# Minibinder substitutions against a FecR domain protein

The target is a FecR protein domain-containing protein from Hyphomicrobiales.

Target sequence: MPMRILTLMPAFAWFLAIAPSAAMAQQVNGCVQSELTNPARVVYTCEGGLVLEAEAAAAFDIGSGSQGRPQSAELSGKGVLVEVEPGSGPFQILTPQAIAAVRGTVYAVDVEDAVTSVFVVRGEVGVSRPNGSEAVALAPGEGVTVTTGEPLVVKRWPQEKVDRLLARFAR

Starting binder sequence: DDDDDDDDEFERIRRRLQQALIRLYFQNPDEETFKRQLRRALGDNSSGLFEEFLELYRFIQNNDEDISFRDLMRIFRELMRELRQ

Predicted complex (target, then binder):
């Protein structure tokens, strides 16, 4: 009678629910843009199993001039949820305070008041400063808050903090 | 001020090398960028260790989907243990 097995099934349903028919088939660097509500979000569905889900108010720019799919995006305000298919290649989010780079990962990045927070849902994330000094690795359930001039400290986030962050993306 | 200072230096080098390997695995830097990170970590003191880590870079480039981060850290720990003797 293990009732906890059922919690793994809903994650796959999210991908199916996010695949709406885009009213405008406008590609930005190999991604099709669509919009969701409750909360308002912009979803970029890209080739190679890359999905970027940005808050509607986010200051978020996908890298320019790339072939195939993007390998990076810039976030300077609010949050993004990133899903990278295992085996699809590297991806990174650049913020004013940090680089959050991944392989085959589900993770969230948030920028507020010159602070970058990174949290890992699945996979592993490498977080470093923009100049490449200091680097830490995050495992699932771990996060880091990056402030200029403060050490990078990896912590397991309490569930309430995780829930508040992920609710911004309807998770 | 004798053996403790050497242990502190070793741990400083080990931490810097670990950070370079984290960047290697997740950010896939080009070879010149990785060489600069190695030189900063080693302070140009050990040509043998520099070459071993450069060979590890090239190995990862040829097998990038075959090695896990855990395996990379195991190899790193083995290299650092051998260096300490």
């Amino acid at each position: 009678m293990p009732m906890r097995i059922l919690t793994l099934m809903p994650a796959f349903a999210w991908f199916l629910a996010i695949a709406p028919s885009a009213a405008m088939a406008q590609q930005v660097n190999g991604c099709v843009q669509s919009e969701l509500t409750n909360p308002a979000r912009v979803v970029y569905t890209c080739e190679g199993g890359l999905v970027l889900e940005a808050e509607a108010a986010a200051a978020f720019d996908i890298g320019s001039g790339s072939q195939g799919r993007p390998q990076s995006a810039e976030l300077s305000g609010k949050g993004v949820l990133v899903e990278v298919e295992p085996g699809s290649g590297p991806f990174q989010i650049l913020t004013p305070q940090a680089i959050a780079a991944v392989r085959g990962t589900v993770y969230a990045v948030d920028v507020e008041d010159a602070v970058t927070s990174v949290f890992v849902v699945r996979g592993e994330v490498g977080v470093s400063r923009p100049n490449g000094s200091e680097a830490v690795a995050l495992a699932p359930g771990e996060g880091v808050t990056v402030t200029t001039g403060e050490p990078l400290v990896v912590k397991r986030w309490p569930q309430e903090k995780v829930d508040r962050l992920l609710a911004r993306f309807a998770r | 001020d004798d053996d403790d200072d050497d242990d502190d230096e070793f741990e400083r080098i080990r931490r810097r090398l670990q950070q370079a390997l984290i960047r290697l695995y997740f950010q896939n830097p080009d070879e010149e960028t990785f060489k600069r990170q190695l030189r900063r970590a080693l302070g140009d003191n050990s040509s043998g260790l520099f070459e071993e880590f450069l060979e590890l870079y090239r190995f990862i480039q040829n097998n990038d989907e075959d090695i896990s981060f855990r395996d990379l850290m195991r190899i790193f720990r083995e290299l650092m243990r051998e260096l300490r003797q």

All structures and outcomes here are computed predictions, and none has been checked by experiment.

## 1. Q19T

Q19T is expected to enhance affinity greatly and becomes the incumbent. In the binder's first helix, Gln19 packs against target Ala135, whereas Thr19 also touches Glu134 and hydrogen-bonds to the Ala135 backbone. A short polar side chain seems to suit this strand, even though binder Asp64 loses its salt bridge to target Arg103.

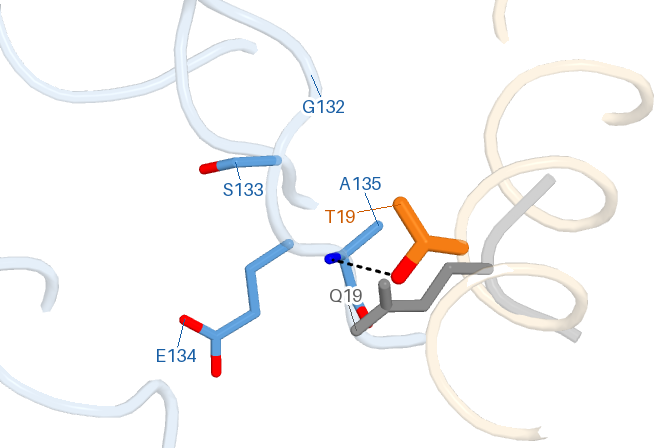
Q19T beside target residues Gly132 to Ala135, with the old side chain gray, the new one orange and the target blue. Throughout, dashed lines are the polar contacts of just the one model drawn; the text goes by what most predictions agree on, which may be fewer bonds.

## 2. I22H/F26M/F69R

This variant ranks far lower. In the incumbent, first-helix Ile22 rests on target Ala135 and Val136, Phe26 covers Ala101, Val102 and Glu124 to Gly126, and fourth-helix Phe69 meets Glu124 and Ala137. The variant has no reliable placement. Lost nonpolar packing is a plausible cause, but no single substitution can be blamed.

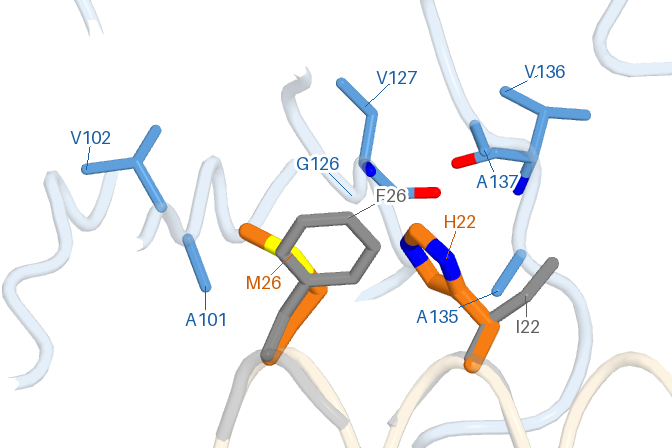
F26M and I22H overlaid on the earlier design's pose, near target Ala101, Val102, Gly126 and Ala135 to Ala137.

## 3. E65D

E65D leaves the ranking essentially unchanged and is not kept. At this position in the binder's third helix, neither acidic side chain makes lasting contact with the target.

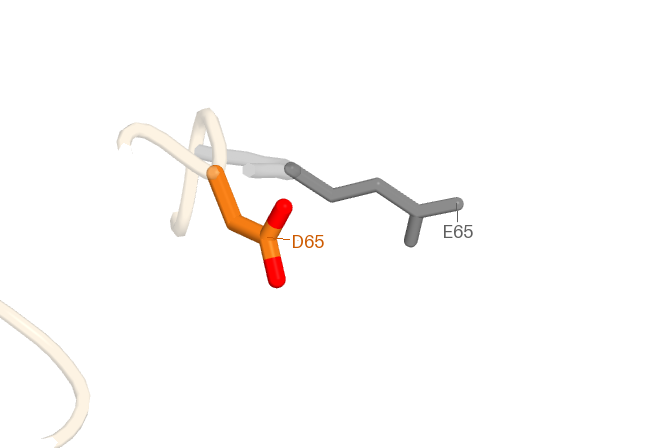
E65D, with no target residue near enough to draw.

## 4. F26V

A large reduction in affinity is expected from F26V. Binder Phe26 spreads its ring over the target strands around Ala101 and Gly126, while the valine variant cannot be positioned with confidence. These small target residues probably leave a space that a phenyl ring fills and valine cannot.

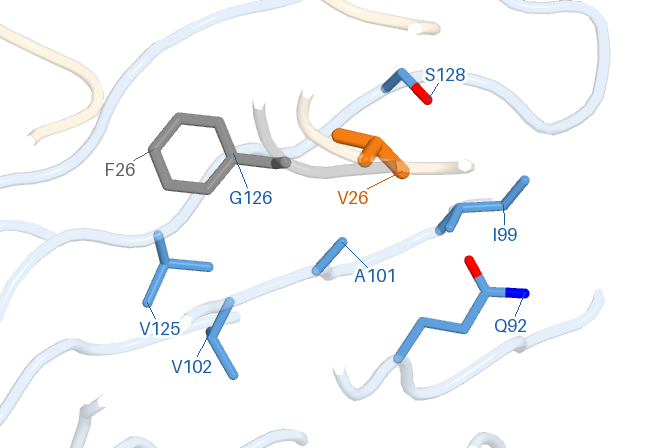
F26V with target residues including Ala101, Val102, Val125 and Gly126.

## 5. Y25D

Y25D ranks far below the incumbent. Tyr25, in the binder's first helix, packs against target Arg103 and forms a backbone hydrogen bond with it. With aspartate, the binding mode becomes uncertain. Despite its complementary charge, aspartate apparently cannot replace the broad surface that an aromatic ring offers arginine.

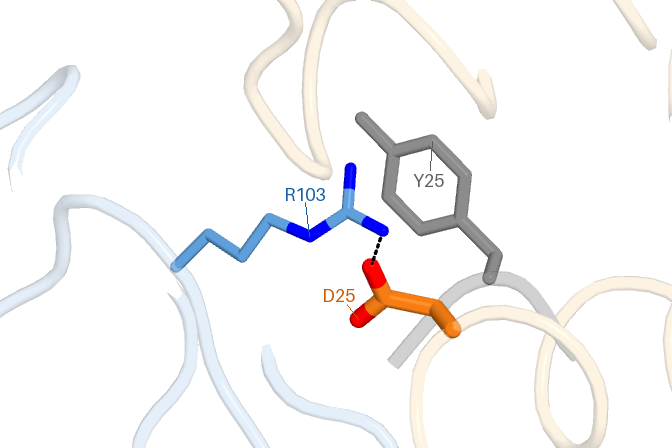
Y25D next to target Arg103.

## 6. T19R

T19R is expected to reduce affinity sharply. Binder Thr19 sits against target Glu134 and Ala135, and the arginine variant yields no dependable model of the complex. Since threonine also outranks glutamine, this position probably favors a compact side chain, even beside an acidic target residue.

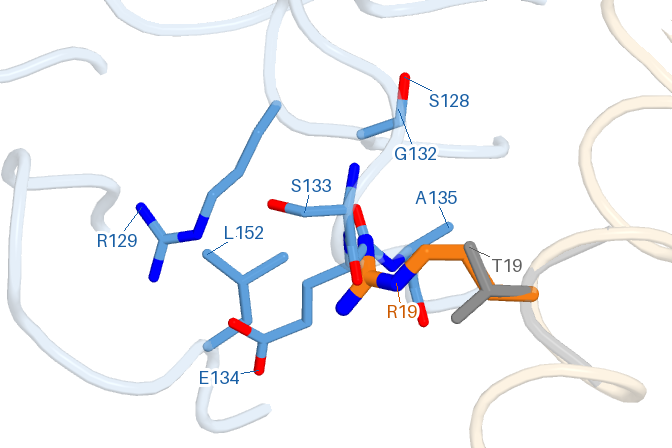
T19R superimposed on the earlier design's pose, with target residues including Ser128 and Gly132 to Ala135.

## 7. R23E

R23E ranks lower. Arg23, in the binder's first helix, packs against target Gly132, but Glu23 finds no stable partner and the binder shifts. Its Arg14 and Arg15 reach the target's Gly132–Ser133 loop, while Thr19 loses packing on Glu134 and Ala135, and Ile22 leaves Ala135. A negative charge may be unwelcome near target Glu134.

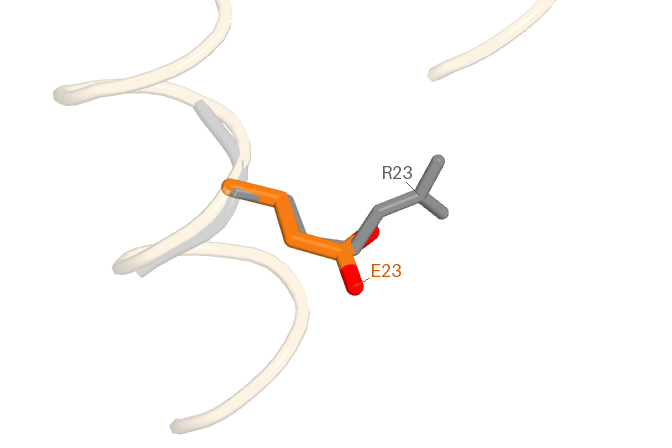
R23E with the old binder laid onto the new pose and no target residue within drawing distance.

## 8. Q27V

The expected effect of Q27V is reduced affinity. Gln27, in the binder's first helix, hydrogen-bonds to target Ser128, whereas valine only grazes Gln92, Ile99 and Ala101. Binder Arg23 takes up packing and hydrogen bonding with Ser128, but this apparently does not compensate for losing glutamine's reach and polar tip.

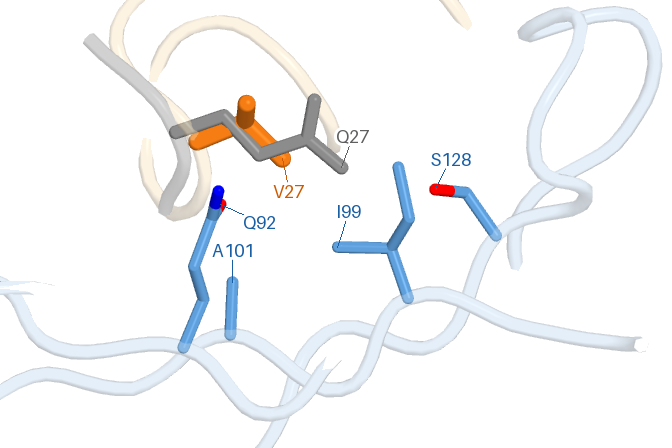
Q27V among target Gln92, Ile99, Ala101 and Ser128.

## 9. R23T

R23T ranks about level with the incumbent, which stays. Binder Arg23's packing on target Gly132 gives way to a faint contact between threonine and Ala135. A positive charge therefore seems unnecessary here.

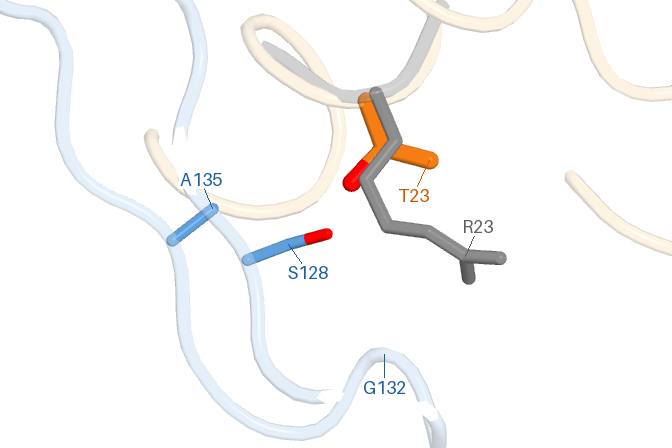
R23T near target Ser128, Gly132 and Ala135.

## 10. R23I

R23I is expected to enhance affinity and joins Q19T in the incumbent. Binder Ile23 keeps arginine's contact with target Gly132 and adds packing on Ser128 and Ala135. Its branched hydrocarbon probably covers these small residues better than flexible arginine, acidic glutamate or smaller threonine.

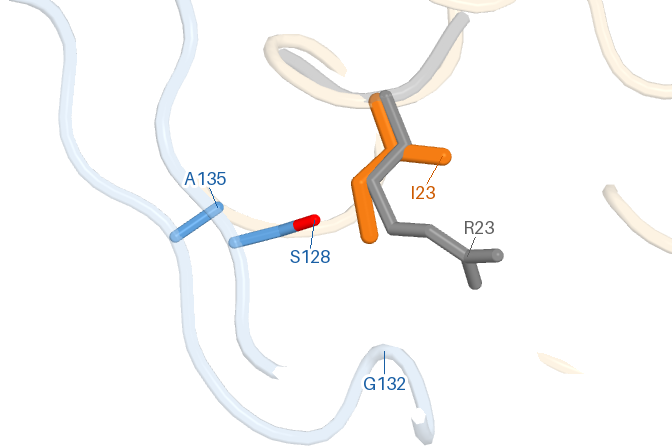
R23I with target Ser128, Gly132 and Ala135.

## 11. F10Y

F10Y makes no appreciable difference to the ranking and is set aside. Neither ring at this position in the binder's first helix steadily touches the target, so the added hydroxyl gains no interface partner.

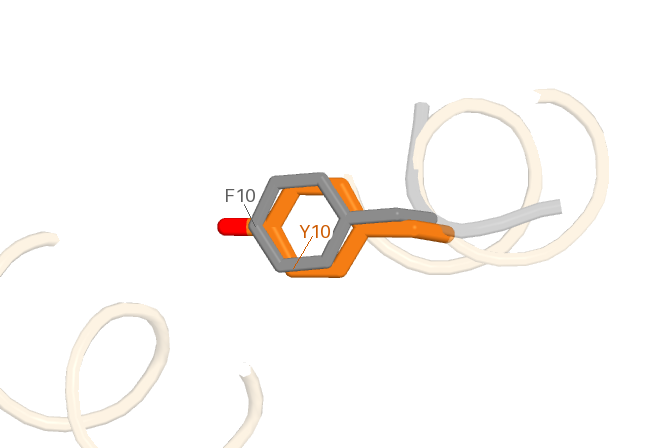
F10Y, too distant from the target for any of its residues to appear.

## 12. I22V/I23V/F26V

This variant ranks much lower. Binder Ile22, Ile23 and Phe26 form a nonpolar face against the target surface that includes Ala101, Gly126, Ser128 and Ala135. With all of them shortened, no convincing docked arrangement emerges. F26V alone already causes a large drop, so the effects of the other substitutions remain unknown.

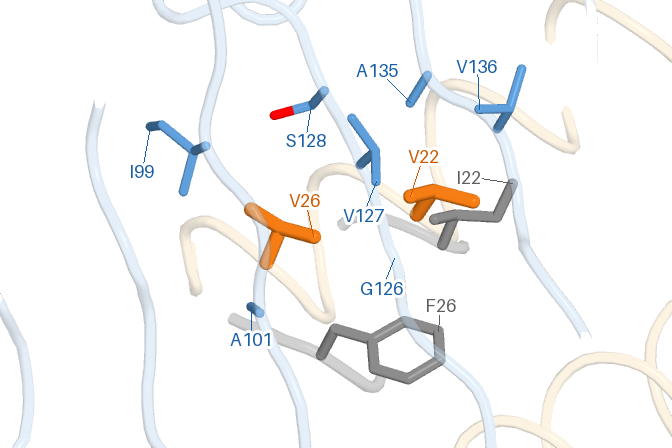
F26V and I22V near target residues including Ala101, Gly126, Ala135 and Val136.

## 13. D64G

Expected affinity is about the same with D64G, and the incumbent stands. Third-helix Asp64 again forms a salt bridge with target Arg103 in the current incumbent, while glycine only brushes that residue. Binder Glu65 takes over the bridge, which may explain the even result.

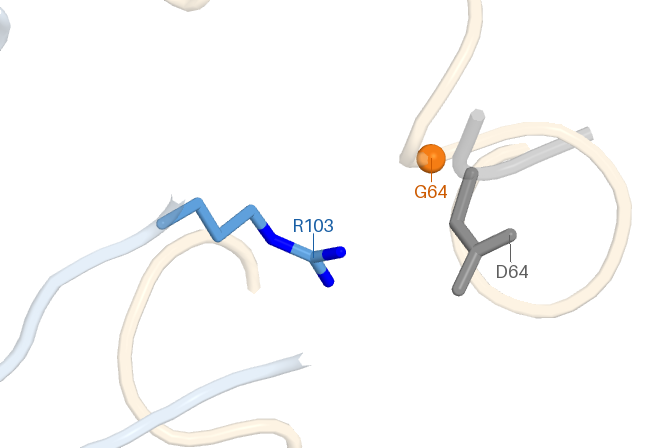
D64G beside target Arg103.

## 14. D64G/E65D/M73E

This combination ranks higher and becomes the incumbent. Binder Gly64 gives up the salt bridge to target Arg103. Asp65 now makes it, packs on target Gly87 and hydrogen-bonds to the Gly89 backbone, whereas Glu65 had no steady contact. Fourth-helix position 73 stays off the interface as either methionine or glutamate.

Elsewhere, binder Asn28 meets target Pro90, and Phe69 and Arg70 gain backbone hydrogen bonds with target Glu124. Binder Thr19 loses its hydrogen bond to target Ala135, and Ile23 its packing there.

Glycine may let the chain bring Asp65 toward the target loop. However, D64G and E65D are each neutral alone, the latter on an earlier incumbent, and M73E is never isolated, so credit belongs to the set.

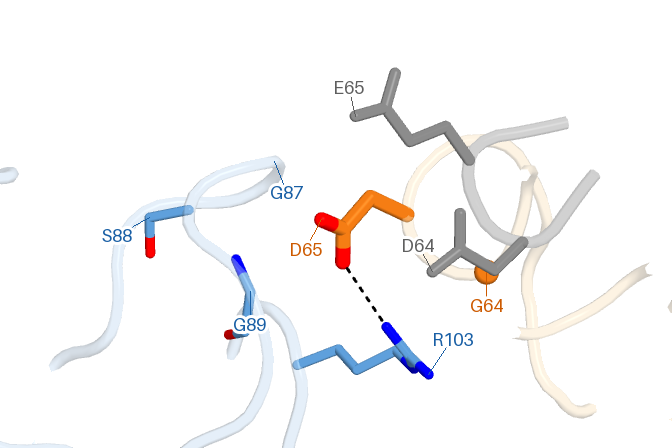
E65D and D64G with target Gly87, Ser88, Gly89 and Arg103.

## 15. I22R

I22R is expected to reduce affinity and is not retained. Binder Ile22 packs along target Ala135 to Ala137. Arginine hydrogen-bonds to the Ala135 backbone and still touches Ala135 and Val136, but loses Ala137. Binder Phe26 gains Ala137 while leaving target Val102, and Ile23 loses target Ser128. The new bond seems not to offset this rearranged packing.

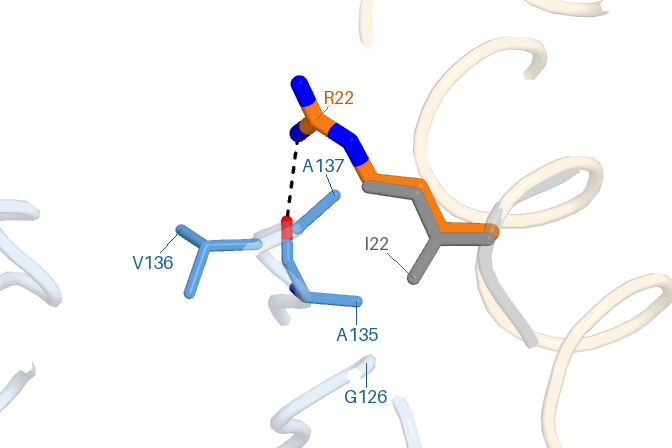
I22R alongside target Gly126 and Ala135 to Ala137.

## The resulting design

The best design is variant 14, carrying Q19T/R23I/D64G/E65D/M73E. It ranks far above the starting binder, and its interface is predicted with confidence.

Final binder sequence: DDDDDDDDEFERIRRRLQTALIILYFQNPDEETFKRQLRRALGDNSSGLFEEFLELYRFIQNNGDDISFRDLERIFRELMRELRQ

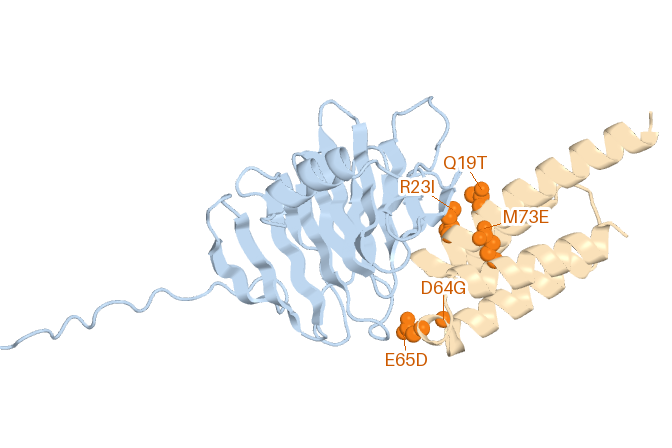
The final complex, with the target pale blue, the binder pale orange and side chains that differ from the start as orange spheres.

## What the target favors

The predictions favor a binder helix with substantial nonpolar side chains against the target's small residues: Phe26 over Ala101 and Gly126, Ile22 along Ala135 to Ala137, and Ile23 on Ser128 and Gly132. Around these, they favor compact Thr19 beside target Glu134, aromatic Tyr25 against target Arg103, and polar Gln27 reaching target Ser128.

Beyond that helix, binder Asp65 engages target Arg103 and the Gly87–Gly89 loop, although its support comes only in combination with Gly64 and Glu73. Binder Phe69 and Arg70 hold target Glu124 through backbone hydrogen bonds, but neither is varied alone.

The predictions disfavor arginine at binder positions 19 and 22, glutamate at 23, aspartate at 25, and valine at 26 or 27. Conservative substitutions away from the interface offer little by themselves.